Researcher: The target is a short chain dehydrogenase from Bacillales: MNKLKGKIALVTGASRGIGRSIALHLAQAGALVVVHYSKRKEEAESVVDQIKQDGGSAFAISADLSTFNDINNALLIIS
The starting design is a 68-residue minibinder: QRLNPEDRSAVVIPGDPDLSPAERRQEQREIIRVVHSIARDLGFVARARRFLDRVRFLVVRRRAAAQQ

Predicted structure:
């Protein structure tokens, strides 16, 4: 139920489709969900609203996919 | 519902960098249980590997900028 309490989960492409479903489930597991989108702001805000209605925590962030690749690569290089 | 590169998602979860090996294994088990629950709800029960091809779960460990 709260298996991810205290965790942060960044979900890329989370405004619709499989990314949205994952964001909702991660929030139900107790994570603070960062809903990433590139173009569909309204859909991303709807995901955040749904998470909050379900008792979870989330916020949306707009970012270029290449920017997230850079961040992701830096995190993955950590050895 | 797949095959579109924009329909892929990545999940990046910062892991606790100071966990013991046993605690790290427990952290991974809990994340895997959440992954399985999601896959089940989306109908991927027998095909969890195909689910993970659509969604990459990355647990990343934070590090100090330098250790010296």
């Amino acid at each position: 139920m709260n298996k991810l309490k205290g965790k942060i989960a960044l979900v890329t492409g989370a405004s619709r489709g499989i990314g949205r479903s994952i964001a909702l489930h991660l929030a139900q597991a107790g994570a603070l969900v960062v809903v990433h989108y590139s173009k569909r702001k309204e859909e991303a805000e709807s995901v955040v609203d749904q998470i909050k209605q379900d008792g979870g925590s989330a916020f949306a962030i707009s970012a270029d996919l290449s920017t997230f690749n850079d961040i992701n690569n830096a995190l993955l290089i950590i050895s | 519902q797949r095959l579109n590169p924009e329909d892929r998602s990545a999940v990046v979860i910062p892991g606790d960098p100071d966990l013991s090996p046993a605690e790290r294994r427990q952290e991974q088990r809990e994340i895997i249980r959440v992954v399985h629950s999601i896959a089940r709800d989306l109908g991927f029960v027998a095909r969890a590997r195909r689910f993970l091809d659509r969604v990459r779960f990355l647990v990343v460990r934070r590090r100090a900028a330098a250790q010296q």
How does it sit?

Modeller: All structures and outcomes here are computed predictions, untested by experiment. The binder's first strand pairs with the target's backbone, A10 bonding to target T12 and V12 to target L10. Along the binder's first helix, E27 forms a salt bridge with target K7, while V34, I38 and L42 cover a surface running from target K3 and L4 to the helix bearing I18, H25 and L26.

Researcher: What does R54H, in the binder's third strand, do?

Modeller: It is expected to reduce affinity. Arginine lies against target I18, whereas the shorter histidine finds no lasting partner, and the binder shifts.

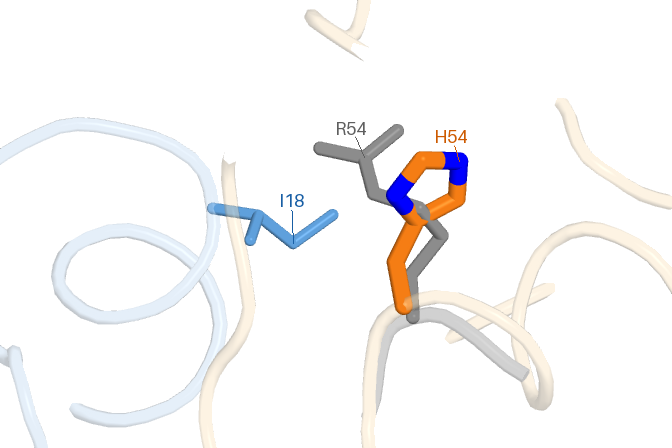
R54H beside target I18, with the old side chain gray, the new one orange and target residues blue. Here and below, any dashes link polar atoms that lie close in one sampled model; some don't hold up in repeat predictions, and the text doesn't count them.

Researcher: And V12I in the first strand, with F57L and L58N in the third?

Modeller: Predicted affinity falls. I12 keeps the backbone bond to target L10 but trades target L75 for A74, and positions 57 and 58 lose their faint contacts. The binder moves, gaining backbone bonds while its F51 and R54 leave target I18. No single change can be blamed.

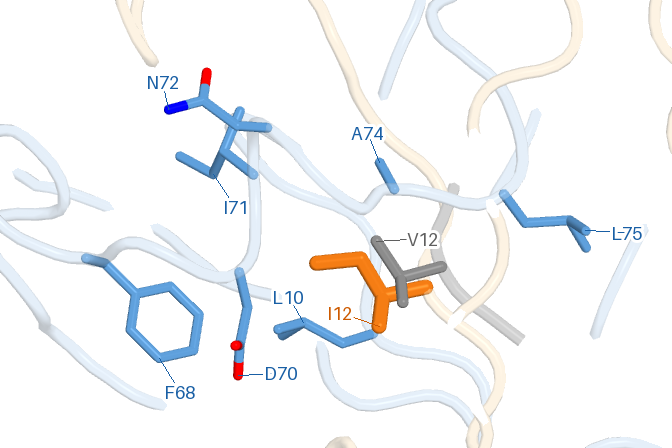
V12I with target residues including L10, A74 and L75.

Researcher: What about P14Y in the first strand, plus D7L and R63Y in loops?

Modeller: This trial is expected to reduce affinity sharply. Beforehand, P14 rests on target I8, D7 grazes target I18, and R63 has no stable partner. Afterwards the binder cannot be placed reliably, so contacts cannot say which change matters.

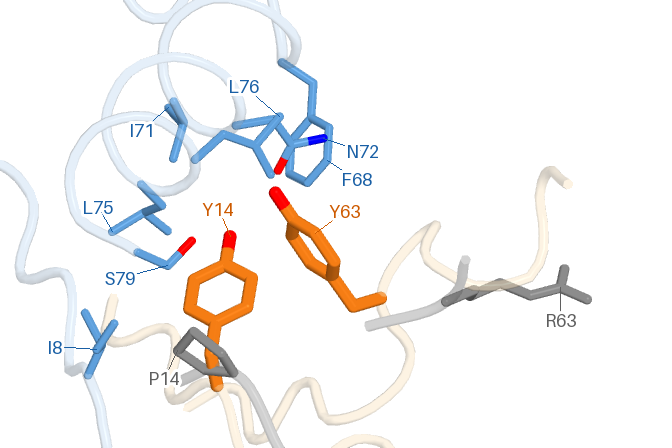
P14Y and R63Y with target residues including I8, F68 and L75.

Researcher: Suppose only the loop aspartate changes, as D7Y?

Modeller: Weaker binding is predicted. Tyrosine, like aspartate, only brushes target I18, so its ring adds bulk without useful packing. Binder R54 also loses contact with I18, which may contribute.

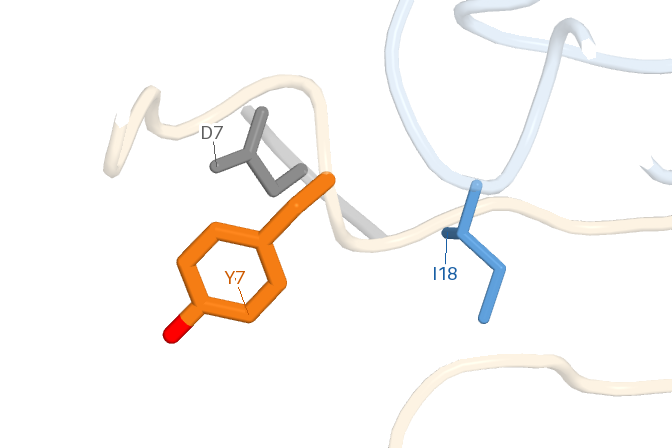
D7Y beside target I18.

Researcher: How does L42Q, in the first helix, fare?

Modeller: A large loss of affinity is expected. Leucine sits against target I18 and S21, and with glutamine no dependable binding arrangement emerges. A polar amide probably suits this largely greasy patch poorly.

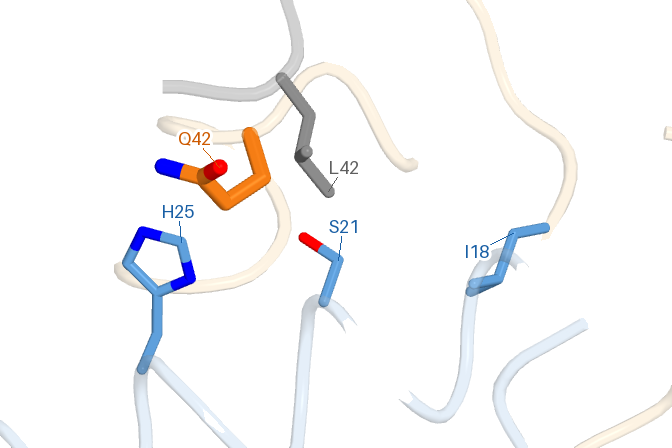
L42Q with target I18, S21 and H25.

Researcher: And E27R, in the same helix?

Modeller: That is also expected to reduce affinity greatly. Glutamate lies along target K7 and pairs with its charge, while the arginine variant has no convincing placement. The likely cause is that attraction gives way to repulsion between positive side chains.

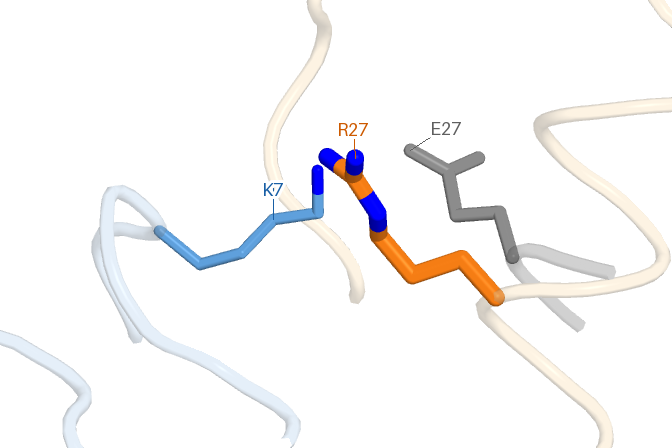
E27R beside target K7, with the variant laid onto the earlier design's pose.

Researcher: What happens with S9A and A10W in the first strand and H36R in the helix?

Modeller: Together they are expected to enhance affinity, and this design replaces the start as the current lead. Position 9 exchanges a hydrogen bond to the backbone of target T12 for packing against target I18. W10 keeps its backbone bonds to T12 and now also rests against it, while position 36 stays unengaged. The binder shifts, bringing its L42 to target I22 and F44 to target S21, although P14 leaves target I8. Added nonpolar packing may explain the gain, but the credit cannot be divided.

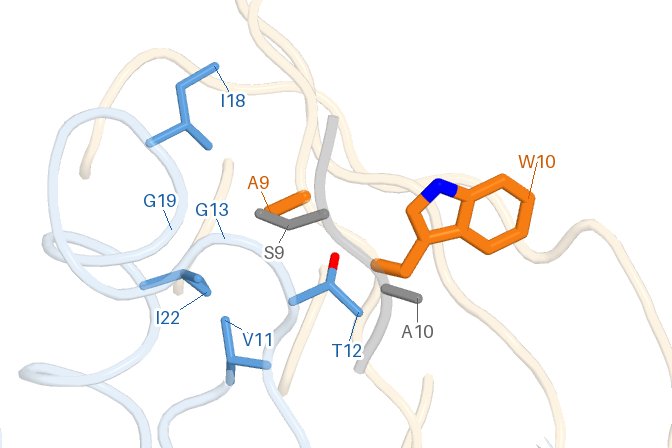
A10W and S9A with target residues including T12, I18 and I22.

Researcher: On that design, what does V60R in the third strand do?

Modeller: It is expected to reduce affinity. Valine provides a nonpolar contact with target I18, and arginine holds none. The binder slides, and its R62 also comes off I18.

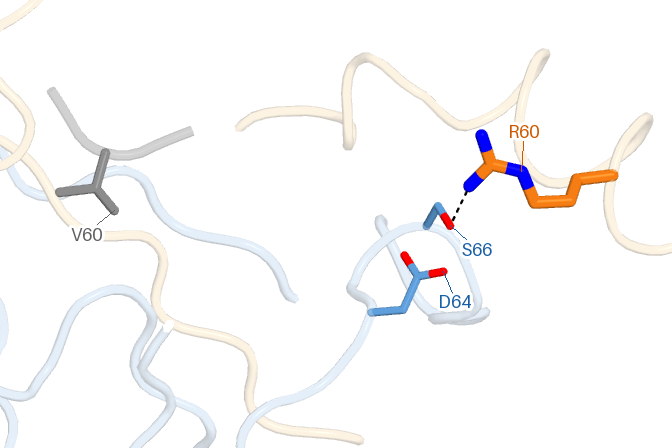
V60R with target D64 and S66, the old binder laid onto the new pose.

Researcher: How about I13F, in the first strand?

Modeller: Affinity is expected to rise, so F13 joins the current lead. Isoleucine contacts target K7 and A9, and phenylalanine reaches L4 and I8 as well. Nearby, binder V11 meets target V11, P14 regains target I8, and I31 meets target K7. This closer fit plausibly outweighs binder V60 and R62 leaving target I18.

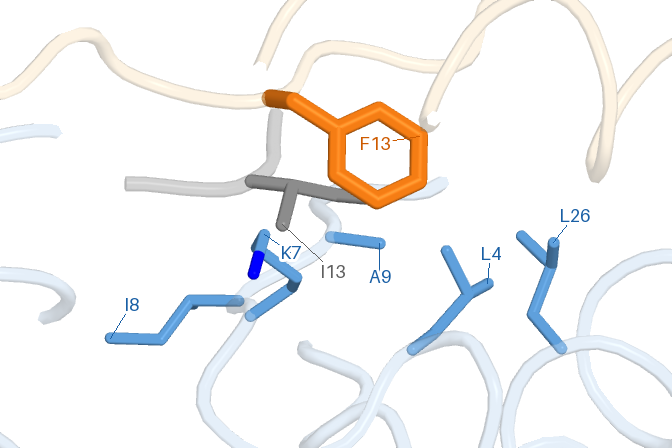
I13F with target L4, K7, I8, A9 and L26.

Researcher: And V35M, in the first helix?

Modeller: The prediction is for reduced affinity. Methionine, though longer, merely skims target L26 as valine does. The binder repositions and picks up some contacts, but loses the salt bridge from its E6 to target R16, along with A9 on target I18 and V11 on target I22. The cost therefore seems indirect.

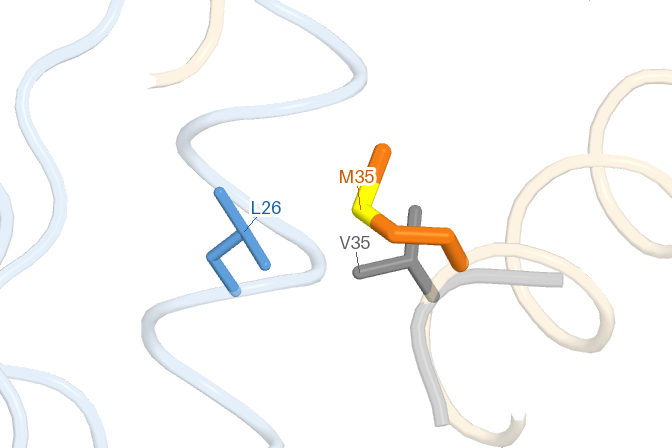
V35M beside target L26.

Researcher: What of V11I, in the first strand?

Modeller: Predicted affinity is about the same, and valine stays. Both side chains reach target I22 and L26, but isoleucine loses target V11. Its extra carbon brings no evident advantage.

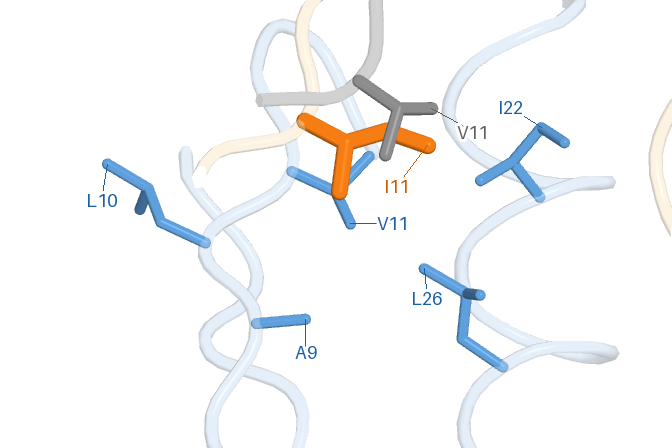
V11I with target residues including V11, I22 and L26.

Researcher: What does R54H do in the current lead?

Modeller: Here it is expected to enhance affinity, and it is kept. In this design arginine only grazes target N72, while histidine settles against target L75. In the starting design, the same change gives up a contact with target I18 for nothing. The intervening changes seem to have altered what position 54 can reach.

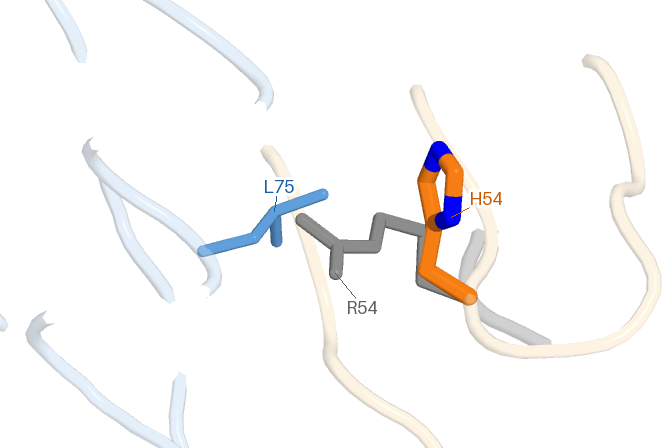
R54H beside target L75, the old binder laid onto the new pose.

Researcher: And D7G in the loop, D41R in the helix and V60R in the third strand together?

Modeller: Affinity is expected to hold roughly level, and none is carried forward. Positions 7 and 60 brush target I18 before and after, and R41 gains only a glancing contact with target H25. Binder E6 loses its salt bridge to target R16, so that pairing appears dispensable in this combination.

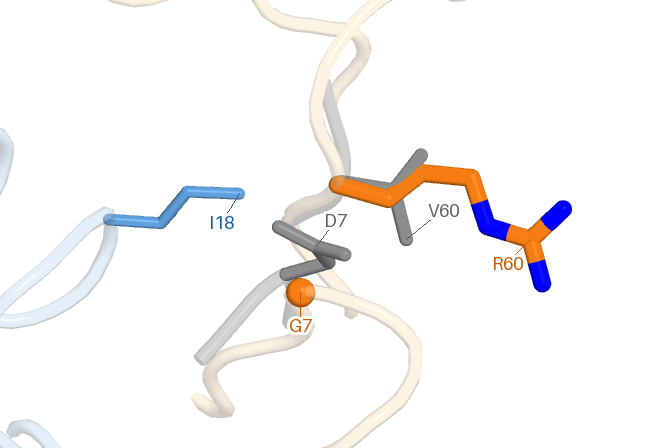
D7G and V60R with target I18.

Researcher: What about F13L, in the first strand?

Modeller: It leaves predicted affinity essentially unchanged, so F13 remains. Phenylalanine now contacts target L4, K7, A9 and L26, whereas leucine contacts I8 and A9, and binder A9 comes off target I18. An aromatic ring thus seems unnecessary. Shape may matter more, since both residues branch farther from the backbone than isoleucine does.

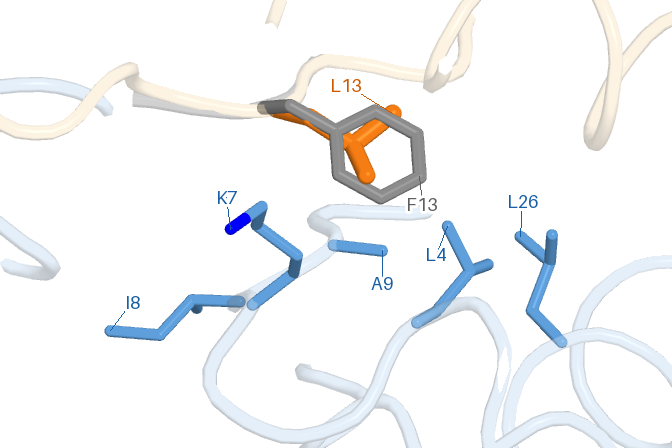
F13L with target L4, K7, I8, A9 and L26.

Researcher: And V11L and F13I in that strand, with E27S in the helix?

Modeller: This trial is expected to reduce affinity. L11 keeps target L26 but exchanges target V11 and I22 for A9. I13 retains only target A9, and the short, neutral S27 cannot form the salt bridge to target K7. The losses at 13 and 27 agree with earlier trials, though their shares cannot be separated here.

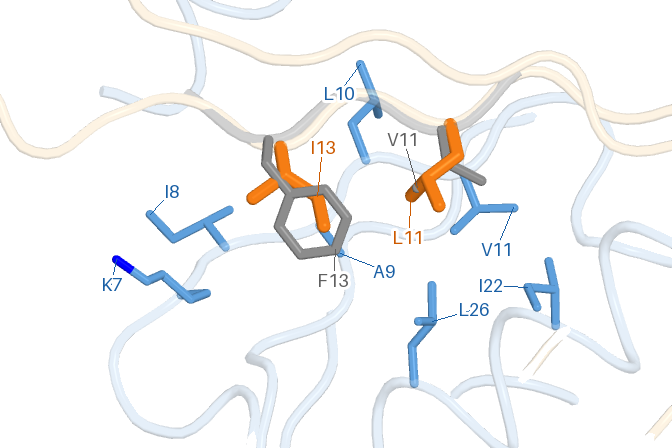
V11L and F13I with target residues including A9, I22 and L26.

Researcher: What does V60R do alone in the current lead?

Modeller: A steep drop in affinity is predicted. Valine lightly touches target I18, arginine has no steady partner, and the binder adopts a different pose. So faint a contact does not explain so large a loss, nor why arginine is tolerated alongside D7G and D41R.

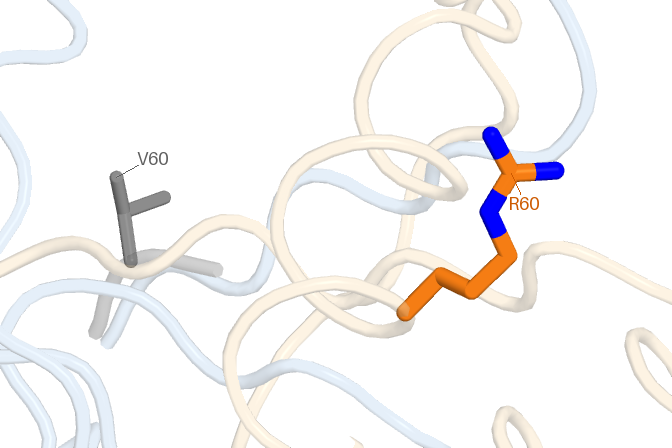
V60R, with the old binder laid onto the new pose.

Researcher: Which design is best overall?

Modeller: The one carrying S9A, A10W, I13F, H36R and R54H, which is predicted to bind far better than the start, with a confidently modelled interface: QRLNPEDRAWVVFPGDPDLSPAERRQEQREIIRVVRSIARDLGFVARARRFLDHVRFLVVRRRAAAQQ

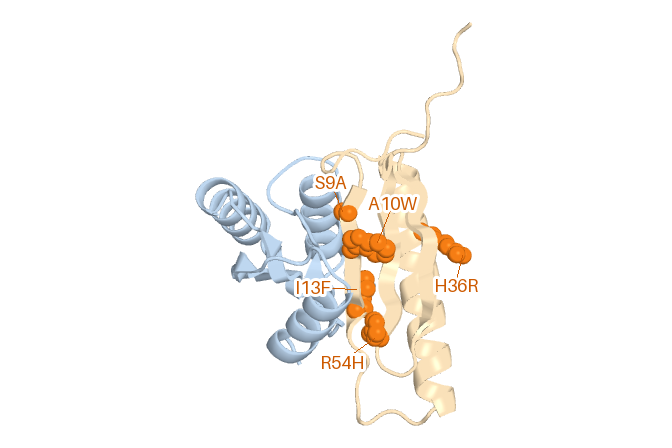
The whole final complex, with the target pale blue, the binder pale orange and side chains that differ from the start as orange spheres.

Researcher: So what does this target want from a binder?

Modeller: The predictions favor a strand whose positions 10 and 12 pair with the backbone of target T12 and L10, lined with nonpolar side chains. That means alanine and tryptophan at 9 and 10, supported only jointly with H36R, valine or isoleucine at 11 against target I22 and L26, and phenylalanine or leucine at 13 over target A9. On the helix, they favor glutamate at 27 for target K7 and leucine at 42 against the target helix. Histidine at 54 is favored when it can reach target L75.

They disfavor a positive charge at 27, a polar amide at 42, methionine at 35 and tyrosine at 7. Arginine at 60 is also best avoided, since on its own it lowers predicted affinity and moves the binder in both designs where it is tried.